# Side-chain replacements in a nanobody against a polymerase beta nucleotidyltransferase domain

The target is a polymerase beta nucleotidyltransferase domain-containing protein from unclassified Candidatus Dependentiae.

Target sequence: MHCSIKMETKMLKNIDEKTKKKIIDLISVILPEAQIYLFGSRARQDFRQSSDIDIALNTGEMIDFGIMLEIKDVLNATNIPQKIDVVDMNLISKEMRAEIEAEGILWKK

Starting nanobody, numbered sequentially: EVQLQASGGGLVQAGGSLRLSCAASRSIFGSLLMGWYRQAPGKQRELVASILINDVTIYPDSVKGRFAISRDNAENTVYLQMNSLKPEDTAVYYCNTILGVRSNFWGQGTQVTVSS

Co-folded model of the target and the binder:
């Protein structure tokens, strides 16, 4: 019964497919081995069109803080109108990790 | 370890152009990202241009259409062409490179001053 990640059908409506692809492609060039999750209100299906896009990254180790800032800078310099927040799964609080594990949607393995 | 040296700054009148160079101590071919940042006194550092390993370029709205990043792998150098300069562009400009999850290297900055 318990599901840590939502079913795929809901994922296709959380965000425009071109926007999703752009985010995945940019992150993957910078961190090729990172798993990418969508979390927050968009993953829970309780969002507005203007809601932030919340992204979690997992490389299996802590990502350099400067690199995390640059990923955020690069993503937010695109023509995507929503604010994009990015977190490192290996650095966040237990509560936030539990949220991502329970409600997050895997975008890239 | 990569050492980076930014150069080409100077004093220029508004509307003018400058070309900054960032020379790397070794091959930049494998760099996942090369970037330019700037920092004015009392302000936070801000991104002005990035070029990724797949040659995608990224610019914030504040410089889009005026600045162009490029690289020359044979010369181990990244360039920032800055056109239509404004006094707001006055800052120290820094370049960096990302080689991996823990490999982010920064160069010494070069001063750009744009007079009104």
């Amino acid at each position: 019964m318990h599901c840590s990640i939502k079913m795929e059908t809901k994922m296709l409506k959380n965000i425009d497919e071109k926007t999703k692809k752009k985010i995945i492609d940019l992150i993957s060039v910078i961190l090729p081995e990172a798993q990418i999750y969508l979390f927050g209100s968009r993953a829970r299906q309780d969002f507005r069109q203007s809601s932030d896009i919340d992204i979690a990254l997992n490389t299996g180790e802590m990502i350099d803080f400067g690199i995390m800032l640059e990923i955020k800078d690069v993503l937010n310099a695109t023509n995507i109108p929503q604010k994009i927040d990015v977190v490192d799964m290996n650095l966040i609080s237990k509560e936030m990790r539990a949220e991502i594990e329970a409600e997050g949607i895997l975008w890239k393995k | 370890e990569v050492q980076l040296q930014a150069s080409g700054g100077g004093l220029v009148q508004a509307g003018g152009s400058l070309r900054l160079s960032c020379a790397a101590s070794r091959s930049i071919f494998g760099s996942l990202l090369m970037g330019w940042y700037r920092q004015a006194p009392g302000k936070q550092r801000e991104l002005v241009a990035s070029i990724l390993i797949n040659d995608v370029t990224i610019y914030p709205d504040s410089v889009k259409g005026r600045f162009a990043i490029s690289r020359d792998n044979a010369e181990n150098t990244v360039y920032l062409q800055m056109n239509s300069l404004k006094p707001e562009d006055t800052a120290v400009y820094y370049c960096n490179t990302i080689l991996g999850v823990r490999s982010n290297f920064w160069g010494q900055g070069t001063q750009v001053t744009v007079s009104s």

All structures and binding effects here are computer predictions, not measurements.

## S50V and L52S

True or false: S50V with L52S strengthens binding? False; predicted binding gets much weaker, and the nanobody has no reliable placement. In the starting design, our first baseline, CDR2's L52 rests against target V29 and I30, while S50 grazes target E70 and V74. Serine probably covers that hydrophobic patch poorly, though valine may share the blame.

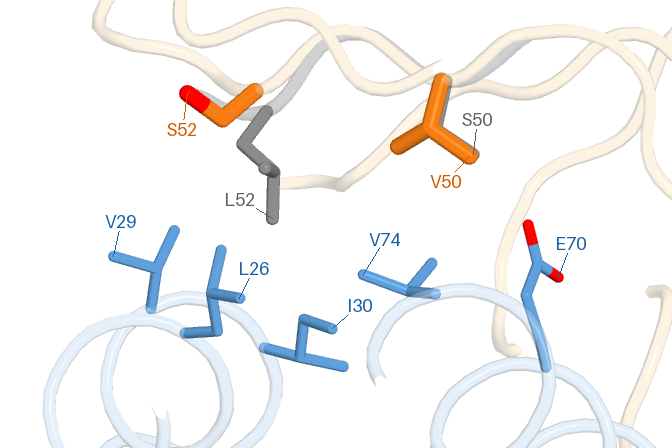
S50V and L52S overlaid on the baseline pose near target V29, I30 and E70, with old side chains gray, new ones orange and target residues blue. Only one of the repeated predictions is pictured each time, with dashes for its possible hydrogen bonds; the text counts only contacts that most of the models share.

## G35Y and Y59H

Is G35Y with Y59H favourable or unfavourable? Strongly unfavourable, with no dependable complex predicted. The nanobody's G35 and Y59 only brush target E70 and A77, respectively. Glycine has no side chain, so a tyrosine ring may simply not fit there.

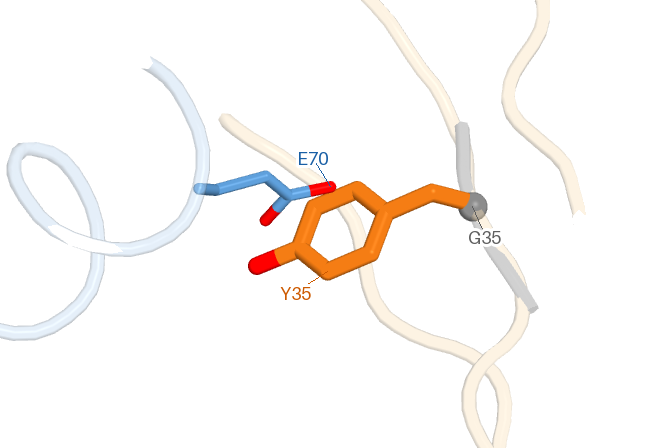
G35Y overlaid on the baseline pose beside target E70.

## I53L and L99V

Do I53L and L99V improve complementarity? Yes, predicted binding improves, and both enter the baseline. CDR2 position 53 skims target V29 before and after, and CDR3 position 99 has no consistent contact either way. Nanobody L52 does gain target L26, so these conservative replacements may act indirectly, by adjusting the loops.

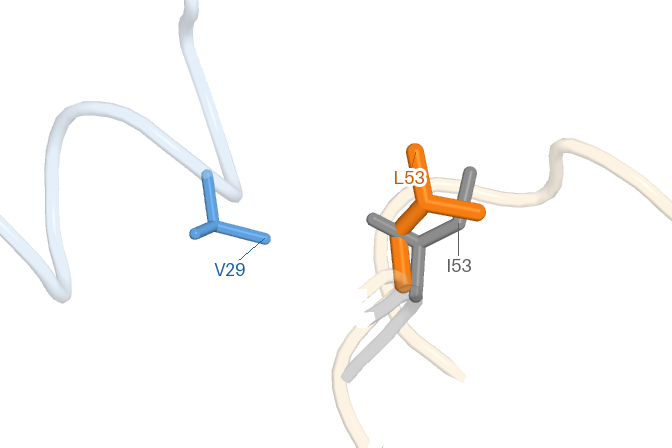
I53L beside target V29.

## S50E and L53F

True or false: S50E with L53F tightens binding? False; predicted binding falls sharply, leaving the pose uncertain. Glutamate puts a negative charge where the nanobody's S50 approaches target E70, which suggests repulsion. Phenylalanine also adds bulk near target V29, and the two effects cannot be separated.

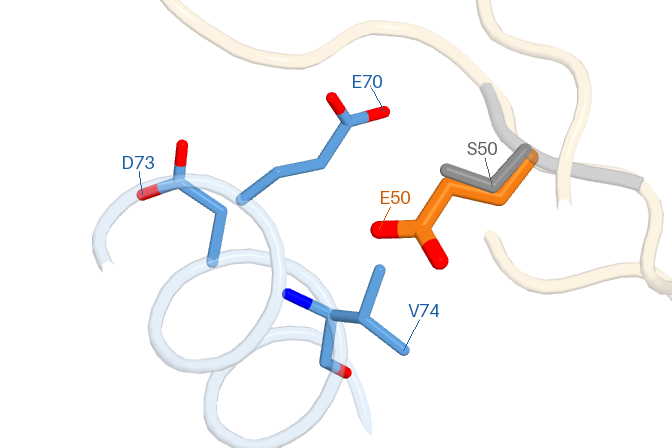
S50E overlaid on the baseline pose near target E70, D73 and V74.

## G100F and V101Y

Is G100F with V101Y a help or a hindrance? A major hindrance in the prediction, which finds no convincing pose. In the baseline, CDR3's G100 grazes target I67, while V101 meets target L31 and E61 and shares a backbone hydrogen bond with target D64. Two aromatic rings could crowd this close approach.

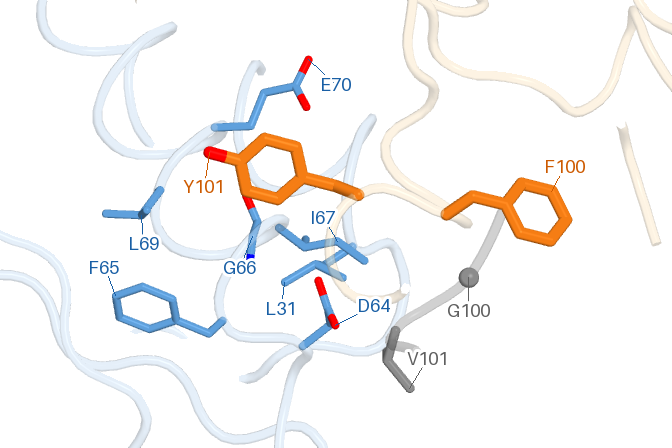
G100F and V101Y overlaid on the baseline pose near target L31, D64 and I67.

## G35H and G100S

Do G35H and G100S improve the fit? No, predicted binding is far worse and the placement unreliable. These nanobody glycines lie lightly against target E70 and I67, respectively. Serine is a small addition, so crowding by a ring at 35 is the likelier explanation, though unproven.

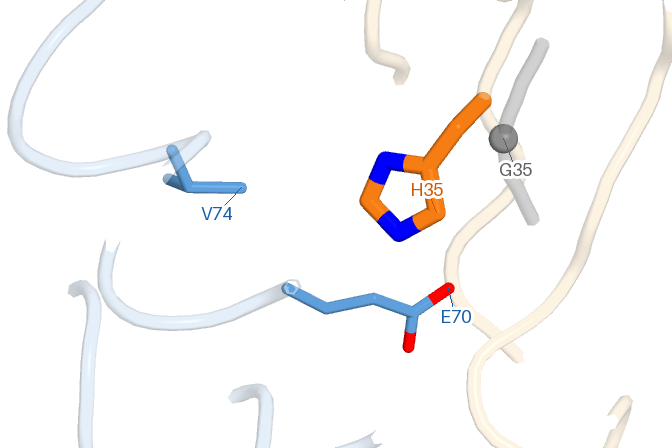
G35H near target E70 and V74.

## L32E and G100L

True or false: L32E with G100L strengthens binding? False; predicted binding drops steeply, with no settled pose. CDR1's L32 sits against target I30 and P32, nonpolar neighbours that offer a carboxylate no compensation for losing water. The leucine added near target I67 may also contribute.

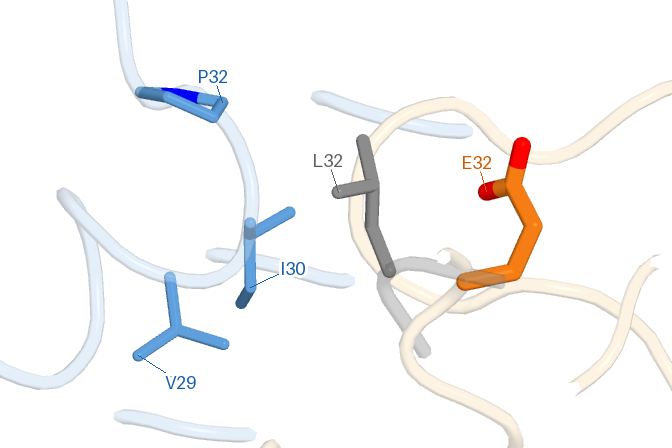
L32E overlaid on the baseline pose near target V29, I30 and P32.

## G35N and N96Y

Is G35N with N96Y favourable or unfavourable? Very unfavourable, and the modelled complex is doubtful. CDR3's N96 hydrogen-bonds to target E70, which the nanobody's G35 also borders. Enlarging both residues plausibly squeezes the glutamate and disrupts that bond.

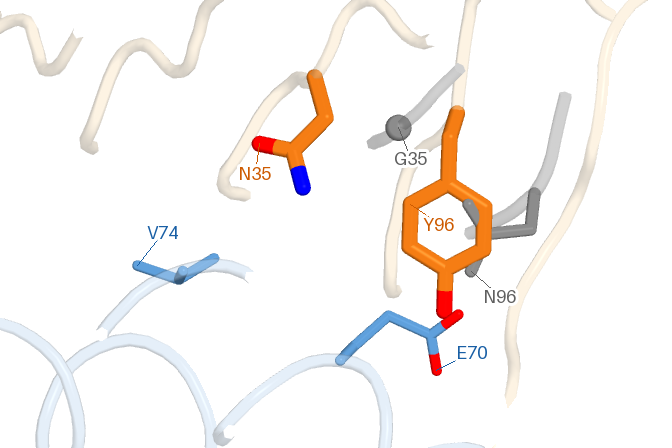
G35N and N96Y near target E70 and V74.

## L33R and L52M

Do L33R and L52M improve complementarity? No, predicted binding worsens greatly, and no trustworthy pose emerges. CDR1's L33 spans target I30 and E70, while L52 covers target L26, V29 and I30. Arginine could in principle pair with the glutamate, but it would also bring charge against the hydrophobic patch, just as methionine alters the packing there.

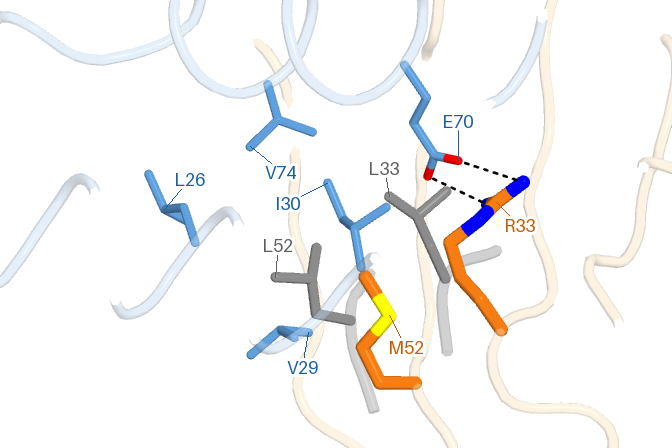
L33R and L52M near target L26, V29, I30 and E70.

## L52I and N96R

True or false: L52I with N96R gives tighter binding? False; the prediction is much weaker and the docking uncertain. Arginine suits target E70 in charge but may be too long to replace the asparagine's hydrogen bond. Isoleucine branches closer to the backbone than leucine and may sit differently against target V29 and I30.

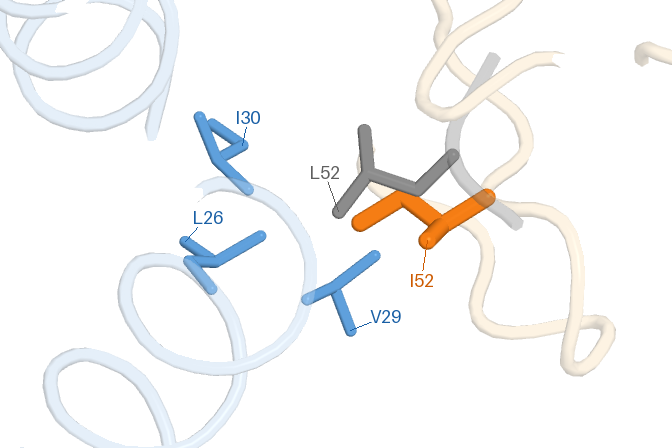
L52I beside target L26, V29 and I30.

## V101W and N104W

Is V101W with N104W good or bad for binding? Decidedly bad in the prediction, which offers no credible placement. CDR3's V101 lies against target L31 and E61, and N104 against target I67. As with the earlier aromatic pair, the loop may lack room for so much bulk.

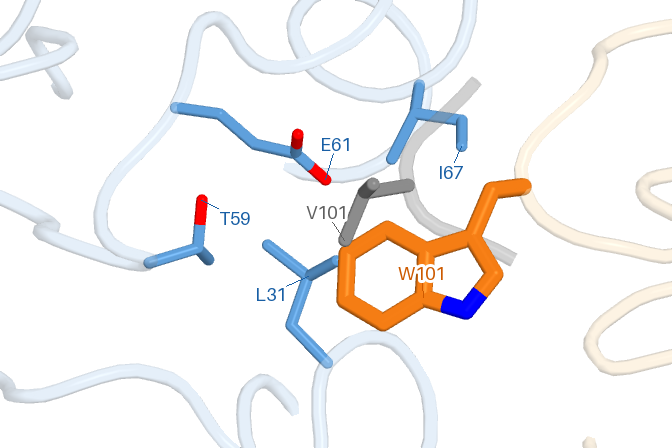
V101W near target L31, T59, E61 and I67.

## L52P and N96D

Do L52P and N96D improve the fit? No, predicted binding is much poorer and the pose unresolved. Proline constrains the backbone and removes leucine's reach toward target L26, V29 and I30. Aspartate turns a hydrogen-bond donor for target E70 into a like charge, so either replacement could be responsible.

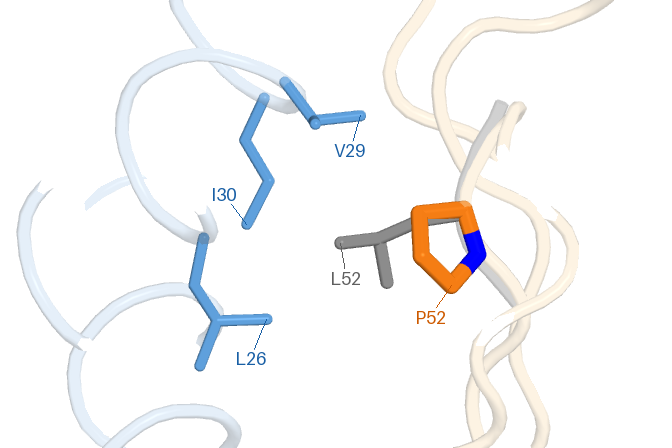
L52P overlaid on the baseline pose beside target L26, V29 and I30.

## L32I and N54G

True or false: L32I with N54G strengthens binding? False; predicted binding weakens substantially. Nanobody I32 keeps target I30 but loses target P32, and glycine at 54 gives up target V29. Nanobody Y37 gains a hydrogen bond to target E70, but L52, I58 and N104 lose target L26, V74 and I67, respectively, suggesting a looser interface overall.

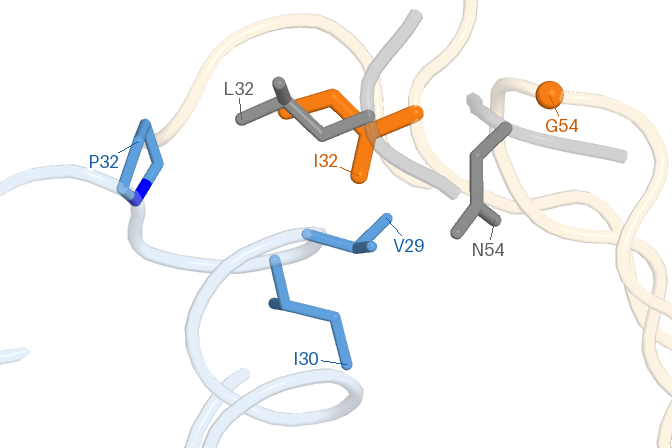
L32I and N54G near target V29, I30 and P32.

## R102K and N104L

Is R102K with N104L favourable or unfavourable? Favourable in the prediction, so both join the baseline. In CDR3, lysine keeps the salt bridge to target E61 and also nestles against it, while leucine extends position 104's contact from target I67 to G66 as well. This closer packing may outweigh the loss of arginine's hydrogen bond to the target M62 backbone and of nanobody L32's contact with target P32.

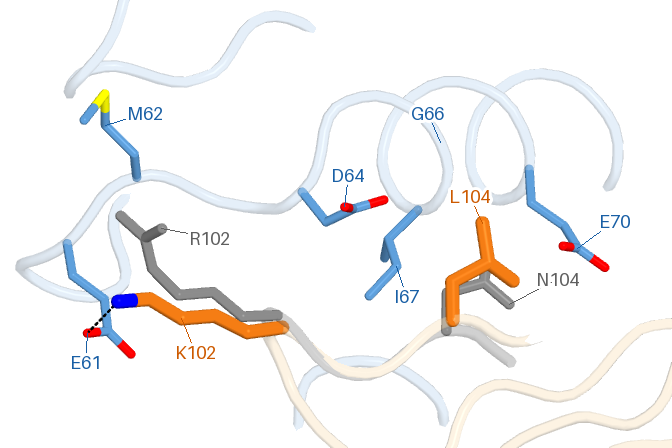
R102K and N104L near target E61, M62, G66 and I67.

## G100T and V101P

Do G100T and V101P improve complementarity? Yes, modelled binding improves, and the baseline takes both. Threonine grazes target I67 as glycine did. Proline trades valine's packing against target L31 and T59 for light contacts with target I30, L31, P32 and I67, while nanobody I98 gains target I30. The pair may stiffen CDR3 in a suitable shape, and it shows that position 100 need not be glycine.

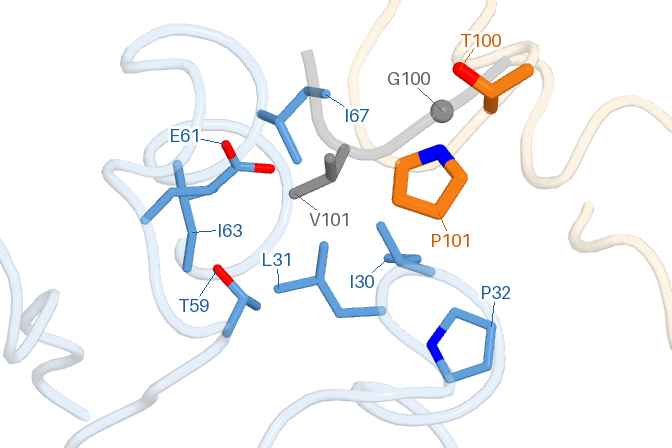
G100T and V101P near target I30, L31, P32 and I67.

## G35H and L52W

True or false: G35H with L52W tightens binding? False; predicted binding is far weaker, without a dependable pose. Histidine again adds a ring beside target E70, and tryptophan greatly enlarges the nanobody residue resting against target V29. Either could hold the two surfaces apart.

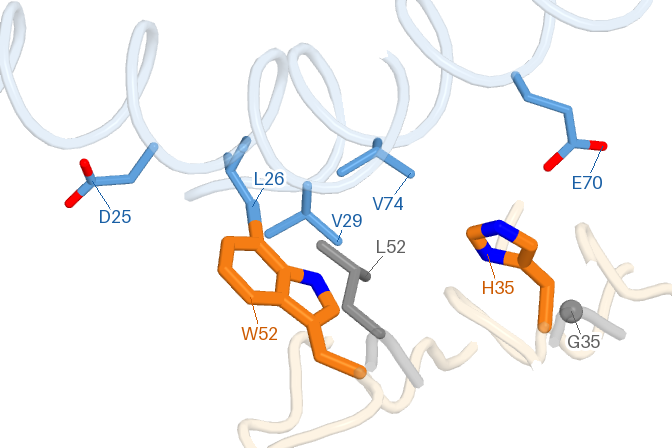
G35H and L52W near target L26, V29, E70 and V74.

## N54V and N96I

Does N54V with N96I help or hurt? It hurts predicted binding badly. Nanobody position 54 still only skims target V29, while I96 touches target E70 but cannot hydrogen-bond to it. Nanobody Y37 and S50 pick up bonds to that glutamate, and L104 contacts target I67. These gains apparently cannot offset the lost bond and the packing that nanobody L47, P60 and I98 lose with target V74, A77 and I30, respectively.

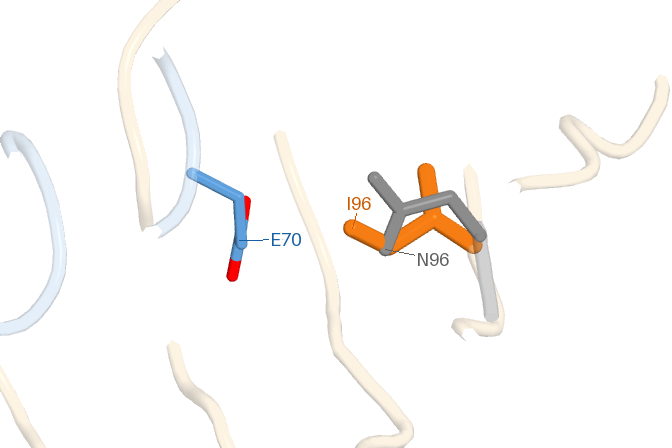
N96I beside target E70.

## L32P and P101V

Do L32P and P101V improve the fit? No, predicted binding worsens. The nanobody's new proline still meets target I30, and the restored valine leans against target L31. Nanobody L33 gains target V74 and N54 gains target V29, but I98 loses both target I30 and E70, which may be the greater cost.

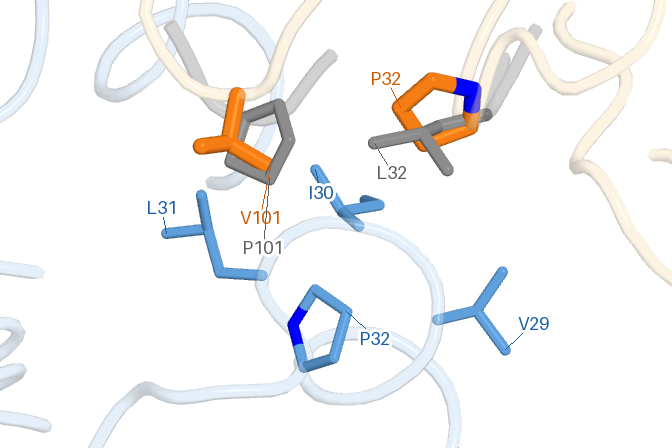
L32P and P101V near target V29, I30, L31 and P32.

## L32Y and L33M

True or false: L32Y with L33M strengthens binding? False; predicted binding gets much weaker. Both CDR1 residues keep their contacts, with tyrosine adding target P32 and methionine adding target V74. Yet nanobody I98 again loses target I30 and E70, so the extra reach may come at CDR3's expense.

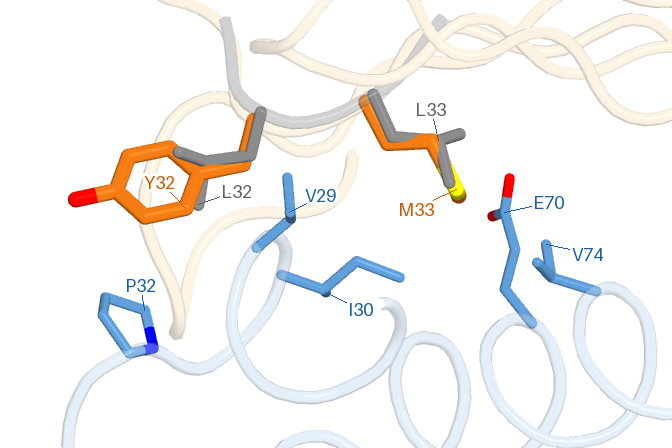
L32Y and L33M near target I30, P32, E70 and V74.

## What this target wants from a binder

The best design carries I53L, L99V, G100T, V101P, R102K and N104L. It is predicted to bind far better than the starting nanobody, with a confidently modelled interface.

Final sequence: EVQLQASGGGLVQAGGSLRLSCAASRSIFGSLLMGWYRQAPGKQRELVASILLNDVTIYPDSVKGRFAISRDNAENTVYLQMNSLKPEDTAVYYCNTIVTPKSLFWGQGTQVTVSS

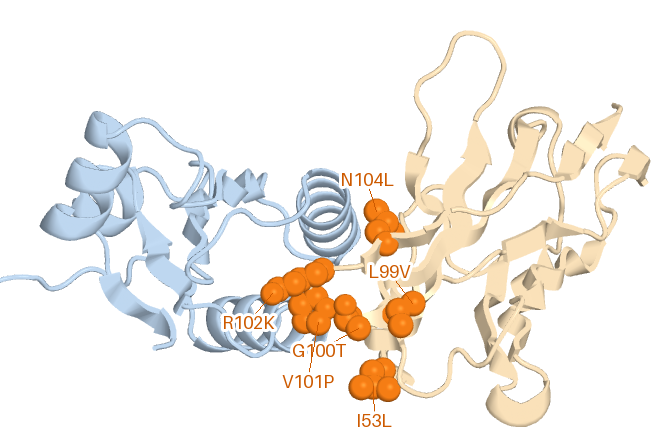
The final complex, with the target pale blue, the nanobody pale orange and the changed side chains as orange spheres.

The predictions favour aliphatic cover for the target's helical V29 and I30, supplied by nanobody L32, L33, L52 and I98, the last also reaching target I67 and E70. Nanobody L47, I58 and P60 cover target V74 and A77, and L104 sits against target G66.

Among the target's acids, the favoured arrangement has nanobody N96 hydrogen-bonding to E70, Y37 hydrogen-bonding to D73, and K102 forming a salt bridge with E61. In CDR3, the compact T100 and P101 fare well together.

The predictions discourage added bulk at nanobody position 35, negative charge near target E70, charge against the hydrophobic patch and large aromatics at nanobody positions 100, 101 and 104. Every variant that replaces nanobody L32, L33, S50, L52, N54 or N96 also fares worse. Because all replacements come in pairs, these preferences are inferences, not isolated effects.